# Reshaping a Minibinder for a GntR Family Regulator

The starting design is a helical minibinder of 69 residues that rests its first and third helices against a GntR family transcriptional regulator from Chloroflexota. Every structure and every change in binding described here is a prediction, not a measurement.

Target sequence: MQIKLDFRSKMPIYVQIIDQIKHLIASGVLEPDVQLPTIREMAADLDVNFTTVARAYRLLDEEGLISTQHGRGTYILPLPVDQTASEFRRDDLERLTRYFLNETARLGYGPEEVAEIVKDTLYLWETEGTPPAEHAD

Starting design: SEFKRYYDYLFSLGEAYEKGQLSEEQALKAIEEWERALDGSGLSPDEKERLRDMAEAFREQVEKKRRAR

Modelled complex:
């Protein structure tokens, strides 16, 4: 399982951990009953304070996405009854999209300019079968 | 629950240390005292093991920061 943290981001590290676990759930990489690392293991792997991981895990637990049981460790739960896999996946994509749009706004781009570029790059994805590379060169 | 009380206390010690409210020595002593209380608790062996693992993560954090200074 790969989680990549951006220590330069204004987004708190524990929020980044939560978001990336949710992305892995939405993409199907983390299925129900899959085990997550312990707090100690995750803190060591990410080189972050144990409280940061503990906070992230507690919030995921409160949302009903993970659980910890005696002798079983920490593992992924089925989605809550009132949420379909399609709704979870859509919410995940929307959260990613909102982050992107806020970043472009911070850099001074407007919505019409952003929409035009997104349309052009989506066209490339459709014709080539895979998203354009992050770096043209 | 008894598990939640031990968990929350250890978490609060970690936050206090990170805010500079506990010295390295104070944090390590607090962890040791908390572990002794945990040993005498009525929690299951599995519950104690989970909490000890978290405490070891805290101890490792304290020792790592000490060396960075």
């Amino acid at each position: 399982m790969q989680i990549k943290l951006d220590f330069r981001s204004k987004m708190p590290i524990y929020v980044q951990i939560i978001d990336q676990i949710k992305h892995l759930i939405a993409s199907g990489v983390l299925e129900p009953d899959v085990q997550l690392p312990t707090i100690r293991e995750m803190a060591a792997d990410l080189d972050v304070n144990f409280t940061t991981v503990a906070r992230a895990y507690r919030l995921l637990d409160e949302e009903g996405l993970i659980s910890t049981q005696h002798g079983r460790g920490t593992y992924i739960l089925p989605l809550p009854v009132d949420q379909t896999a399609s709704e979870f996946r859509r919410d995940d994509l929307e959260r990613l999209t909102r982050y992107f749009l806020n970043e472009t706004a911070r850099l001074g781009y407007g919505p019409e300019e952003v929409a035009e570029i997104v349309k052009d790059t989506l066209y490339l994805w459709e014709t080539e079968g895979t998203p354009p590379a992050e770096h043209a060169d | 629950s008894e598990f939640k009380r031990y968990y929350d206390y250890l978490f609060s010690l970690g936050e206090a240390y990170e805010k500079g409210q506990l010295s390295e020595e104070q944090a390590l002593k607090a962890i040791e005292e908390w572990e002794r209380a945990l040993d005498g608790s009525g929690l299951s062996p599995d519950e104690k093991e989970r909490l000890r693992d978290m405490a070891e993560a805290f101890r490792e954090q304290v020792e790592k920061k000490r060396r960075a200074r």

On binder helix 1, F11 lies against target T51, A54 and R55, while E18 hydrogen-bonds to target N49 and T51. On binder helix 3, M54, A57 and F58 gather around target F50, and E60 forms a salt bridge with target R40. Each new design is built from the best design so far and compared with it.

## E49D

What happens when a glutamate on helix 3 loses a carbon? By the model, the design is about as likely to bind as before. Neither glutamate nor aspartate makes a lasting contact with the target here, and the starting design stays.

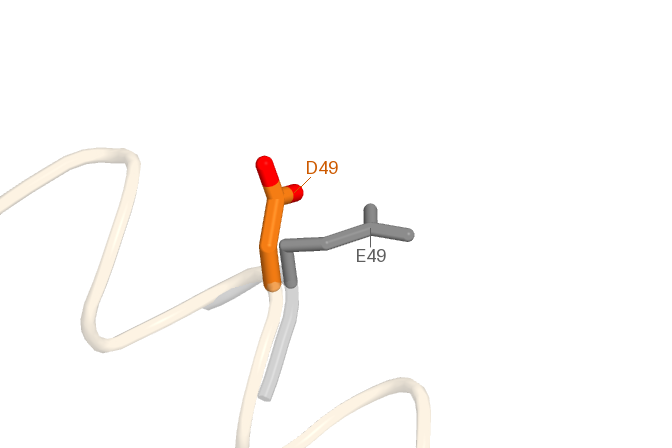
E49D, with the old side chain gray and the new one orange; target residues are blue in close-ups, but none is near enough to appear here. These views use one predicted model apiece and draw its polar contacts as dashes; the description keeps to bonds found in a majority of the models.

## Q61T

Can threonine replace the glutamine late in helix 3? The model finds this design far less likely to bind. Binder Q61 hydrogen-bonds to target N49 and the backbone of target F50. Threonine still touches N49 but makes neither bond, probably because it is too short. Glutamine stays.

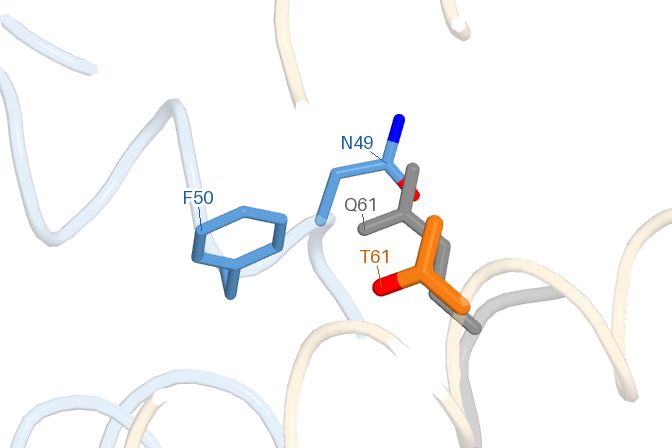
Q61T beside target N49 and F50.

## E18N

How does asparagine fare in place of a glutamate on helix 1? The predicted chance of binding hardly moves. Asparagine keeps the hydrogen bonds to target N49 and T51, and although it stops packing against T51, binder E15 picks up that contact. The charge at position 18 seems dispensable, but the substitution is not kept.

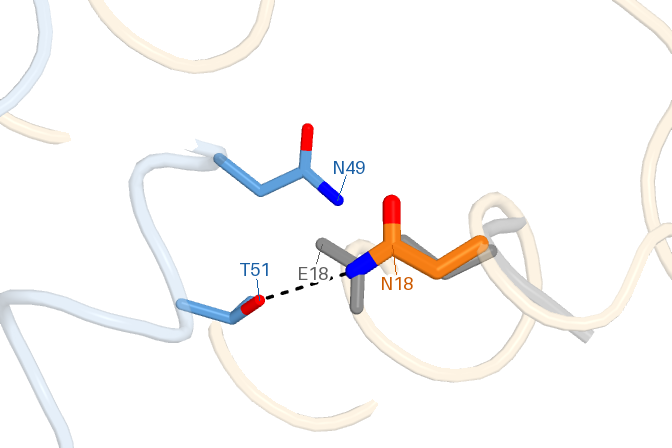
E18N with target N49 and T51.

## R50F

What if an arginine on helix 3 becomes phenylalanine? The design is more likely to bind, by the model. Arginine rests against target T68, whereas the ring meets both T68 and H70, and binder F3 now touches H70 too. A flat, nonpolar side chain plausibly covers this surface better than a flexible, charged one. This becomes the best design so far, so the binder now has an F50 of its own, distinct from the target's.

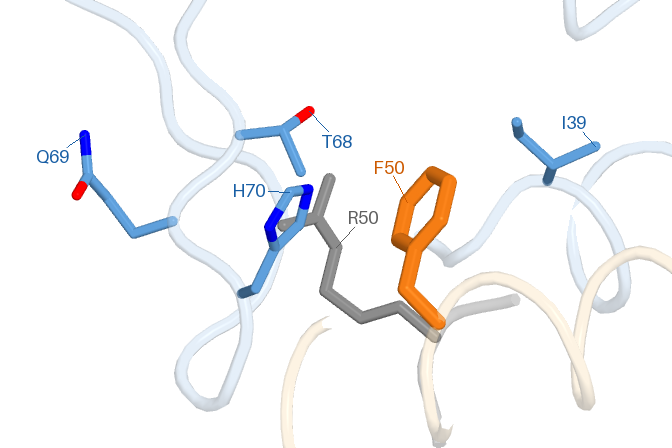
R50F among target I39, T68, Q69 and H70.

## F11M

Does trading a ring on helix 1 for methionine matter? The model sees little difference. Methionine keeps the contacts with target T51 and A54 but loses R55. Elsewhere, packing on target I39 and F50 increases, while binder E18 loses its hydrogen bond to target N49. These shifts may cancel out, and the design is set aside.

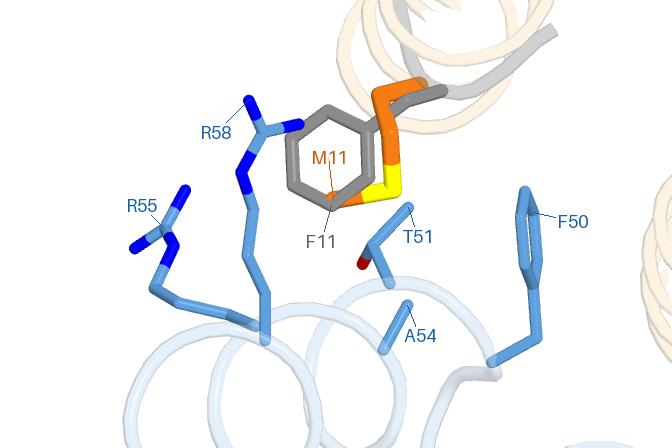
F11M near target T51, A54 and R55.

## F11M, E49D and E56D

What comes of combining that methionine with two shortened acids on helix 3? Together they make binding more likely in the model. Binder D49 hydrogen-bonds to target H70 and the backbone of G71, where E49 had no stable partner. Binder M11 holds target T51 and R55 but gives up A54, and D56 only grazes target R40, which E56 lay against. Binder F3 moves from target H70 to R58, joined by binder Y7.

No single substitution can take the credit. F11M alone changed little, as did E49D in the starting design, and E56D has no separate test. All three join R50F in the best design so far.

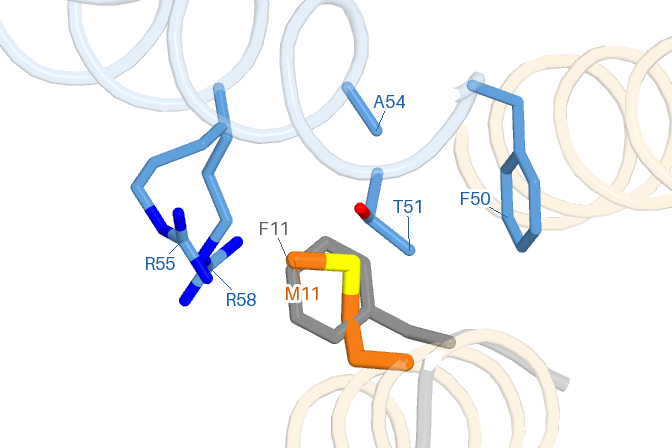
F11M in the combined design, with target T51, A54, R55 and R58.

## D46Q

Can glutamine stand in for the aspartate near the start of helix 3? This design is less likely to bind, according to the model. Binder D46 sits against target T68 and Q69 and hydrogen-bonds to the backbone of H70. Glutamine makes no lasting contact, and binder D49 loses its hydrogen bonds as well. The short acid appears to help seat this end of the helix against the target's loop, and it stays.

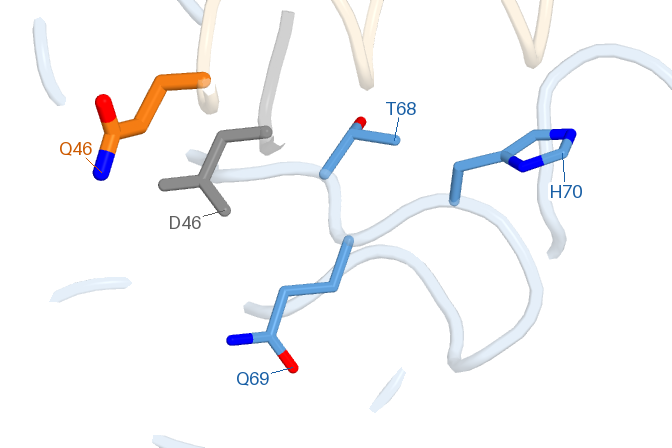
D46Q beside target T68, Q69 and H70.

## E60L

What does leucine do in place of a glutamate farther along helix 3? It leaves the modelled likelihood of binding about level. The salt bridge to target R40 disappears, but leucine still lies against that arginine, suggesting that packing can serve here without charge pairing. E60 is retained.

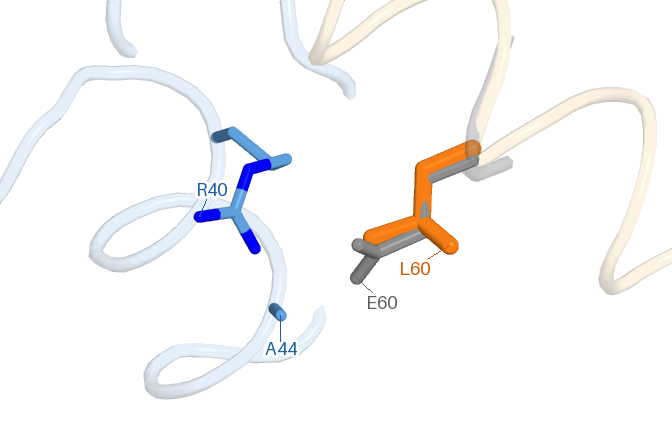
E60L with target R40 and A44.

## F3L, F50I and A57V

How do three branched side chains fare across helices 1 and 3? Binding becomes far less likely, by the model. Beforehand, binder F3 touches target R58, binder F50 sits among target I39, Y57, R58 and T68, and binder A57 fits against target I39, R40 and F50. The variant cannot be placed reliably on the target, so there are no new contacts to explain the drop. Lost ring packing or crowding by valine could contribute. None of the three is kept.

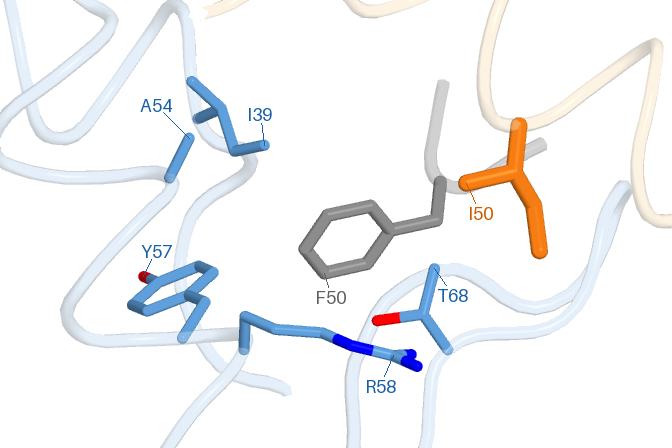
F50I among target I39, Y57, R58 and T68.

## R66M

Does methionine near the binder's C terminus change anything? The design is predicted to be about equally likely to bind. Neither arginine nor methionine engages the target steadily from this position, and despite small shifts around binder E18 and Q61, the best design so far stands.

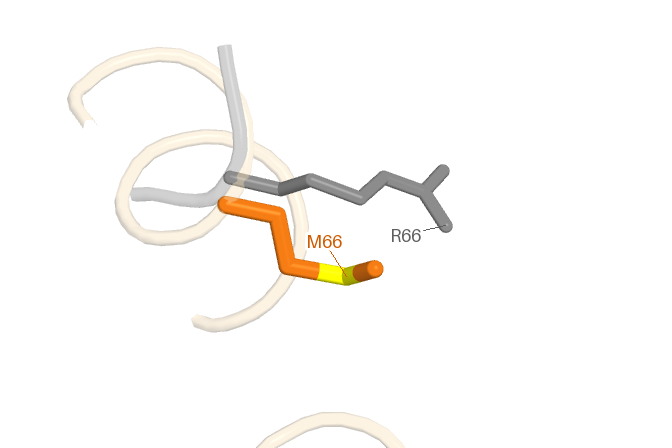
R66M, with no target residue near enough to draw.

## F3W, D46Y and D53Y

What follows from putting large aromatics on helices 1 and 3? The model rates the result far less likely to bind. Binder W3 keeps the contact with target R58, but Y46 loses the aspartate's hold on target T68, Q69 and H70. Binder D53 hydrogen-bonds to the backbone of target I39 and R40; tyrosine keeps the I39 bond, drops the R40 bond and reaches target T68 and T74. The loss at position 46 echoes D46Q, though the blame cannot be divided. The design is dropped.

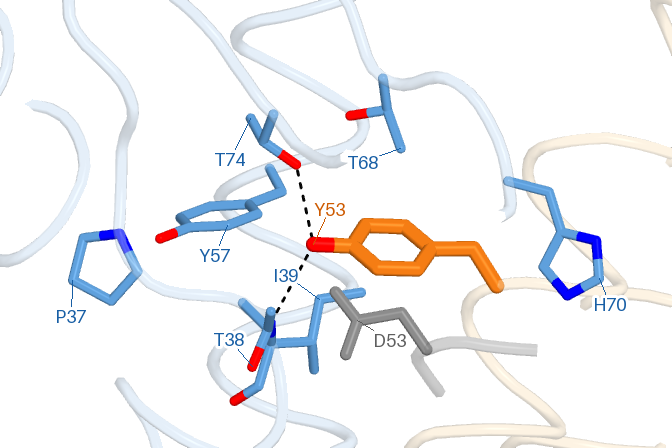
D53Y with target T38, I39, T68 and T74.

## Y7P, L10V and F50M

How about proline and valine on helix 1, with methionine on helix 3? The predicted likelihood of binding falls sharply. Binder P7 and V10 still touch target R58 and F50, respectively, but M50 retains only target T68 from the ring's partners. Proline also tends to disrupt helices, so both lost packing and a strained helix 1 are possible causes. Nothing is carried forward.

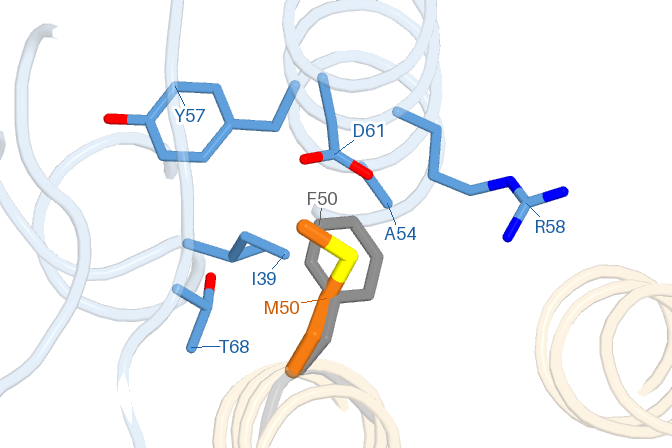
F50M among target I39, Y57, R58 and T68.

## E15P, A57L and F58Y

What if a proline later in helix 1 accompanies two larger side chains on helix 3? By the model, this design is far less likely to bind. In the best design so far, binder E15 forms a salt bridge with target R55, and binder A57 and F58 both meet target F50. The variant has no trustworthy position on the target, so a distorted helix and crowding around that ring remain guesses. The substitutions are discarded.

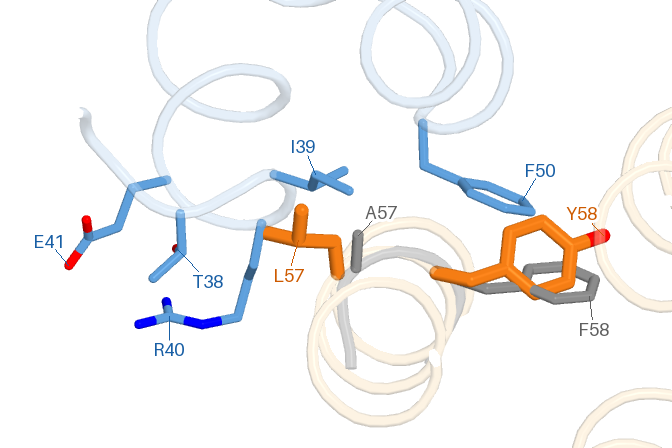
A57L and F58Y laid onto the earlier design's pose, near target I39, R40 and F50.

## A57M

What happens when this alanine on helix 3 alone becomes methionine? The model makes binding less likely. Methionine meets the same target residues as alanine, I39, R40 and F50, so its own contacts do not explain the result. Elsewhere, binder L10 leaves target F50, binder P45 leaves target H70, and binder K4 approaches the like charge of target R58. The added bulk may nudge the whole binder out of place. Alanine stays.

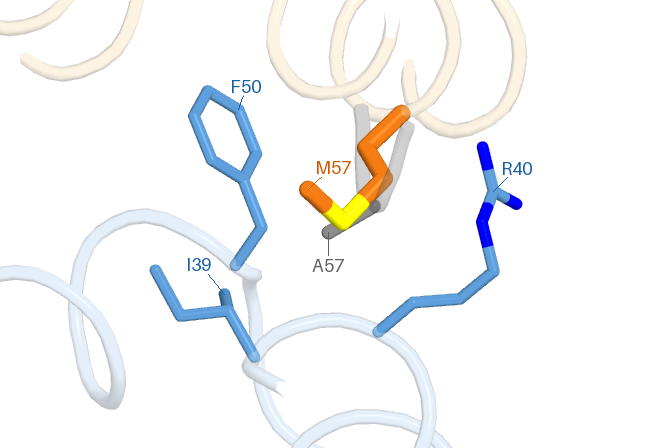
A57M against target I39, R40 and F50.

## L10M

Can methionine take over from a leucine on helix 1? The computed chance of binding is much the same. Both side chains rest on target F50, which suggests that either can supply this nonpolar contact. Leucine remains.

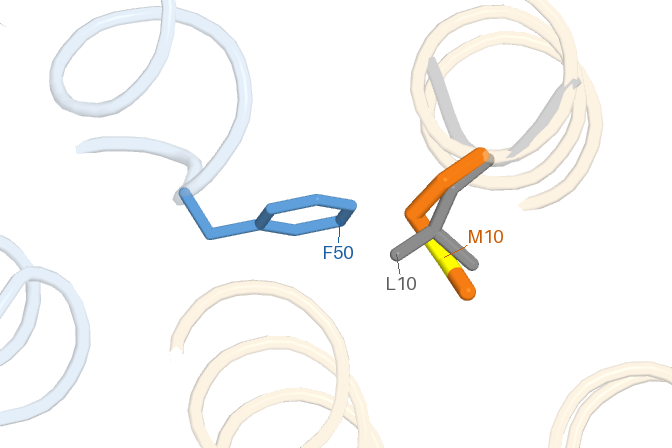
L10M beside target F50.

## F50Q

How does a polar amide do at binder position 50? The design is less likely to bind, by the model. Phenylalanine nestles among target I39, Y57, R58 and T68, while glutamine merely brushes T68 and H70. With no other substitution involved, this supports the idea that the patch prefers a broad nonpolar surface. The ring is kept.

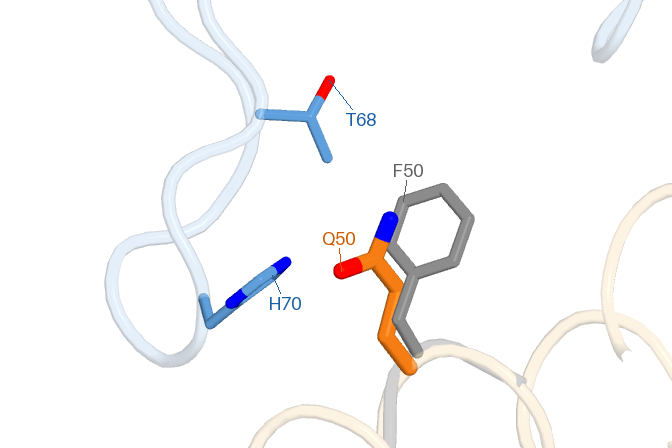
F50Q near target T68 and H70, with the old binder laid onto the new pose.

## E15S, D46E and D49E

What do a serine on helix 1 and two lengthened acids on helix 3 bring? They lower the modelled likelihood of binding. Binder S15 loses the salt bridge to target R55 and only skims T51. Binder E46 trades the aspartate's contacts for a touch on target G71, and E49 loses the hydrogen bonds to target H70 and G71. Both acids keep their charge, so length may matter at this loop, though the lost salt bridge could also be responsible. The design is not adopted.

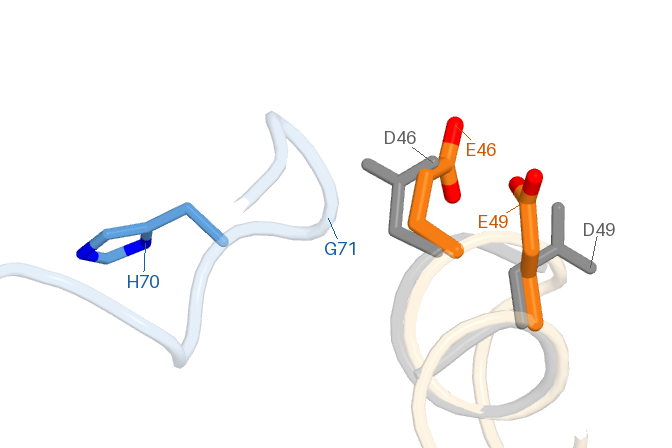
D46E and D49E near target H70 and G71, with the old binder laid onto the new pose.

## The final design: F11M, E49D, R50F and E56D

The best design overall carries these four substitutions. By the model, it is more likely to bind than the starting design, and its interface is predicted with confidence.

Final sequence: SEFKRYYDYLMSLGEAYEKGQLSEEQALKAIEEWERALDGSGLSPDEKDFLRDMADAFREQVEKKRRAR

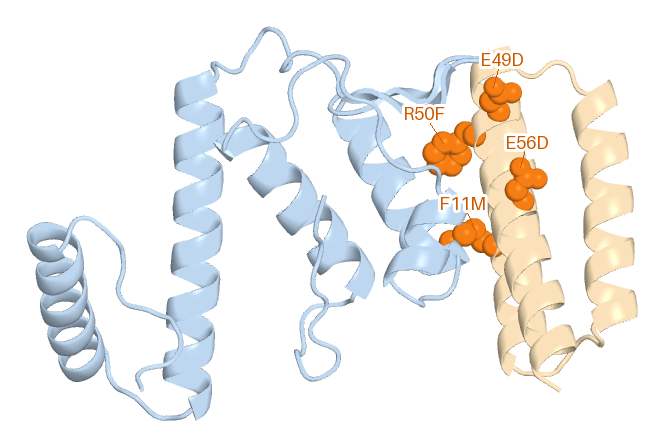
The final complex, with the target pale blue, the binder pale orange and the side chains that differ from the start as orange spheres.

## What this target wants from a binder

The predictions favor a nonpolar center on binder helix 3. Phenylalanine at position 50 covers target I39, Y57, R58 and T68, and does better than arginine or glutamine. Binder L10, M54, A57 and F58 surround the target's own F50, with small alanine preferred over methionine at 57.

On either side, they favor polar groups with suitable reach: aspartate at binder 46, and probably 49, for the target's H70 loop, and glutamine at 61 for the backbone around target N49. Binder D53, bonded to the backbone of target I39 and R40, and binder E15, paired with target R55, look worth keeping, though neither is tested alone. Binder positions 10, 11, 18, 60 and 66 each tolerate the single substitution tried.

The predictions argue against shortening Q61, lengthening D46, enlarging A57 or removing the binder's ring at 50. Prolines in helix 1 also look risky, although they appear only alongside other substitutions.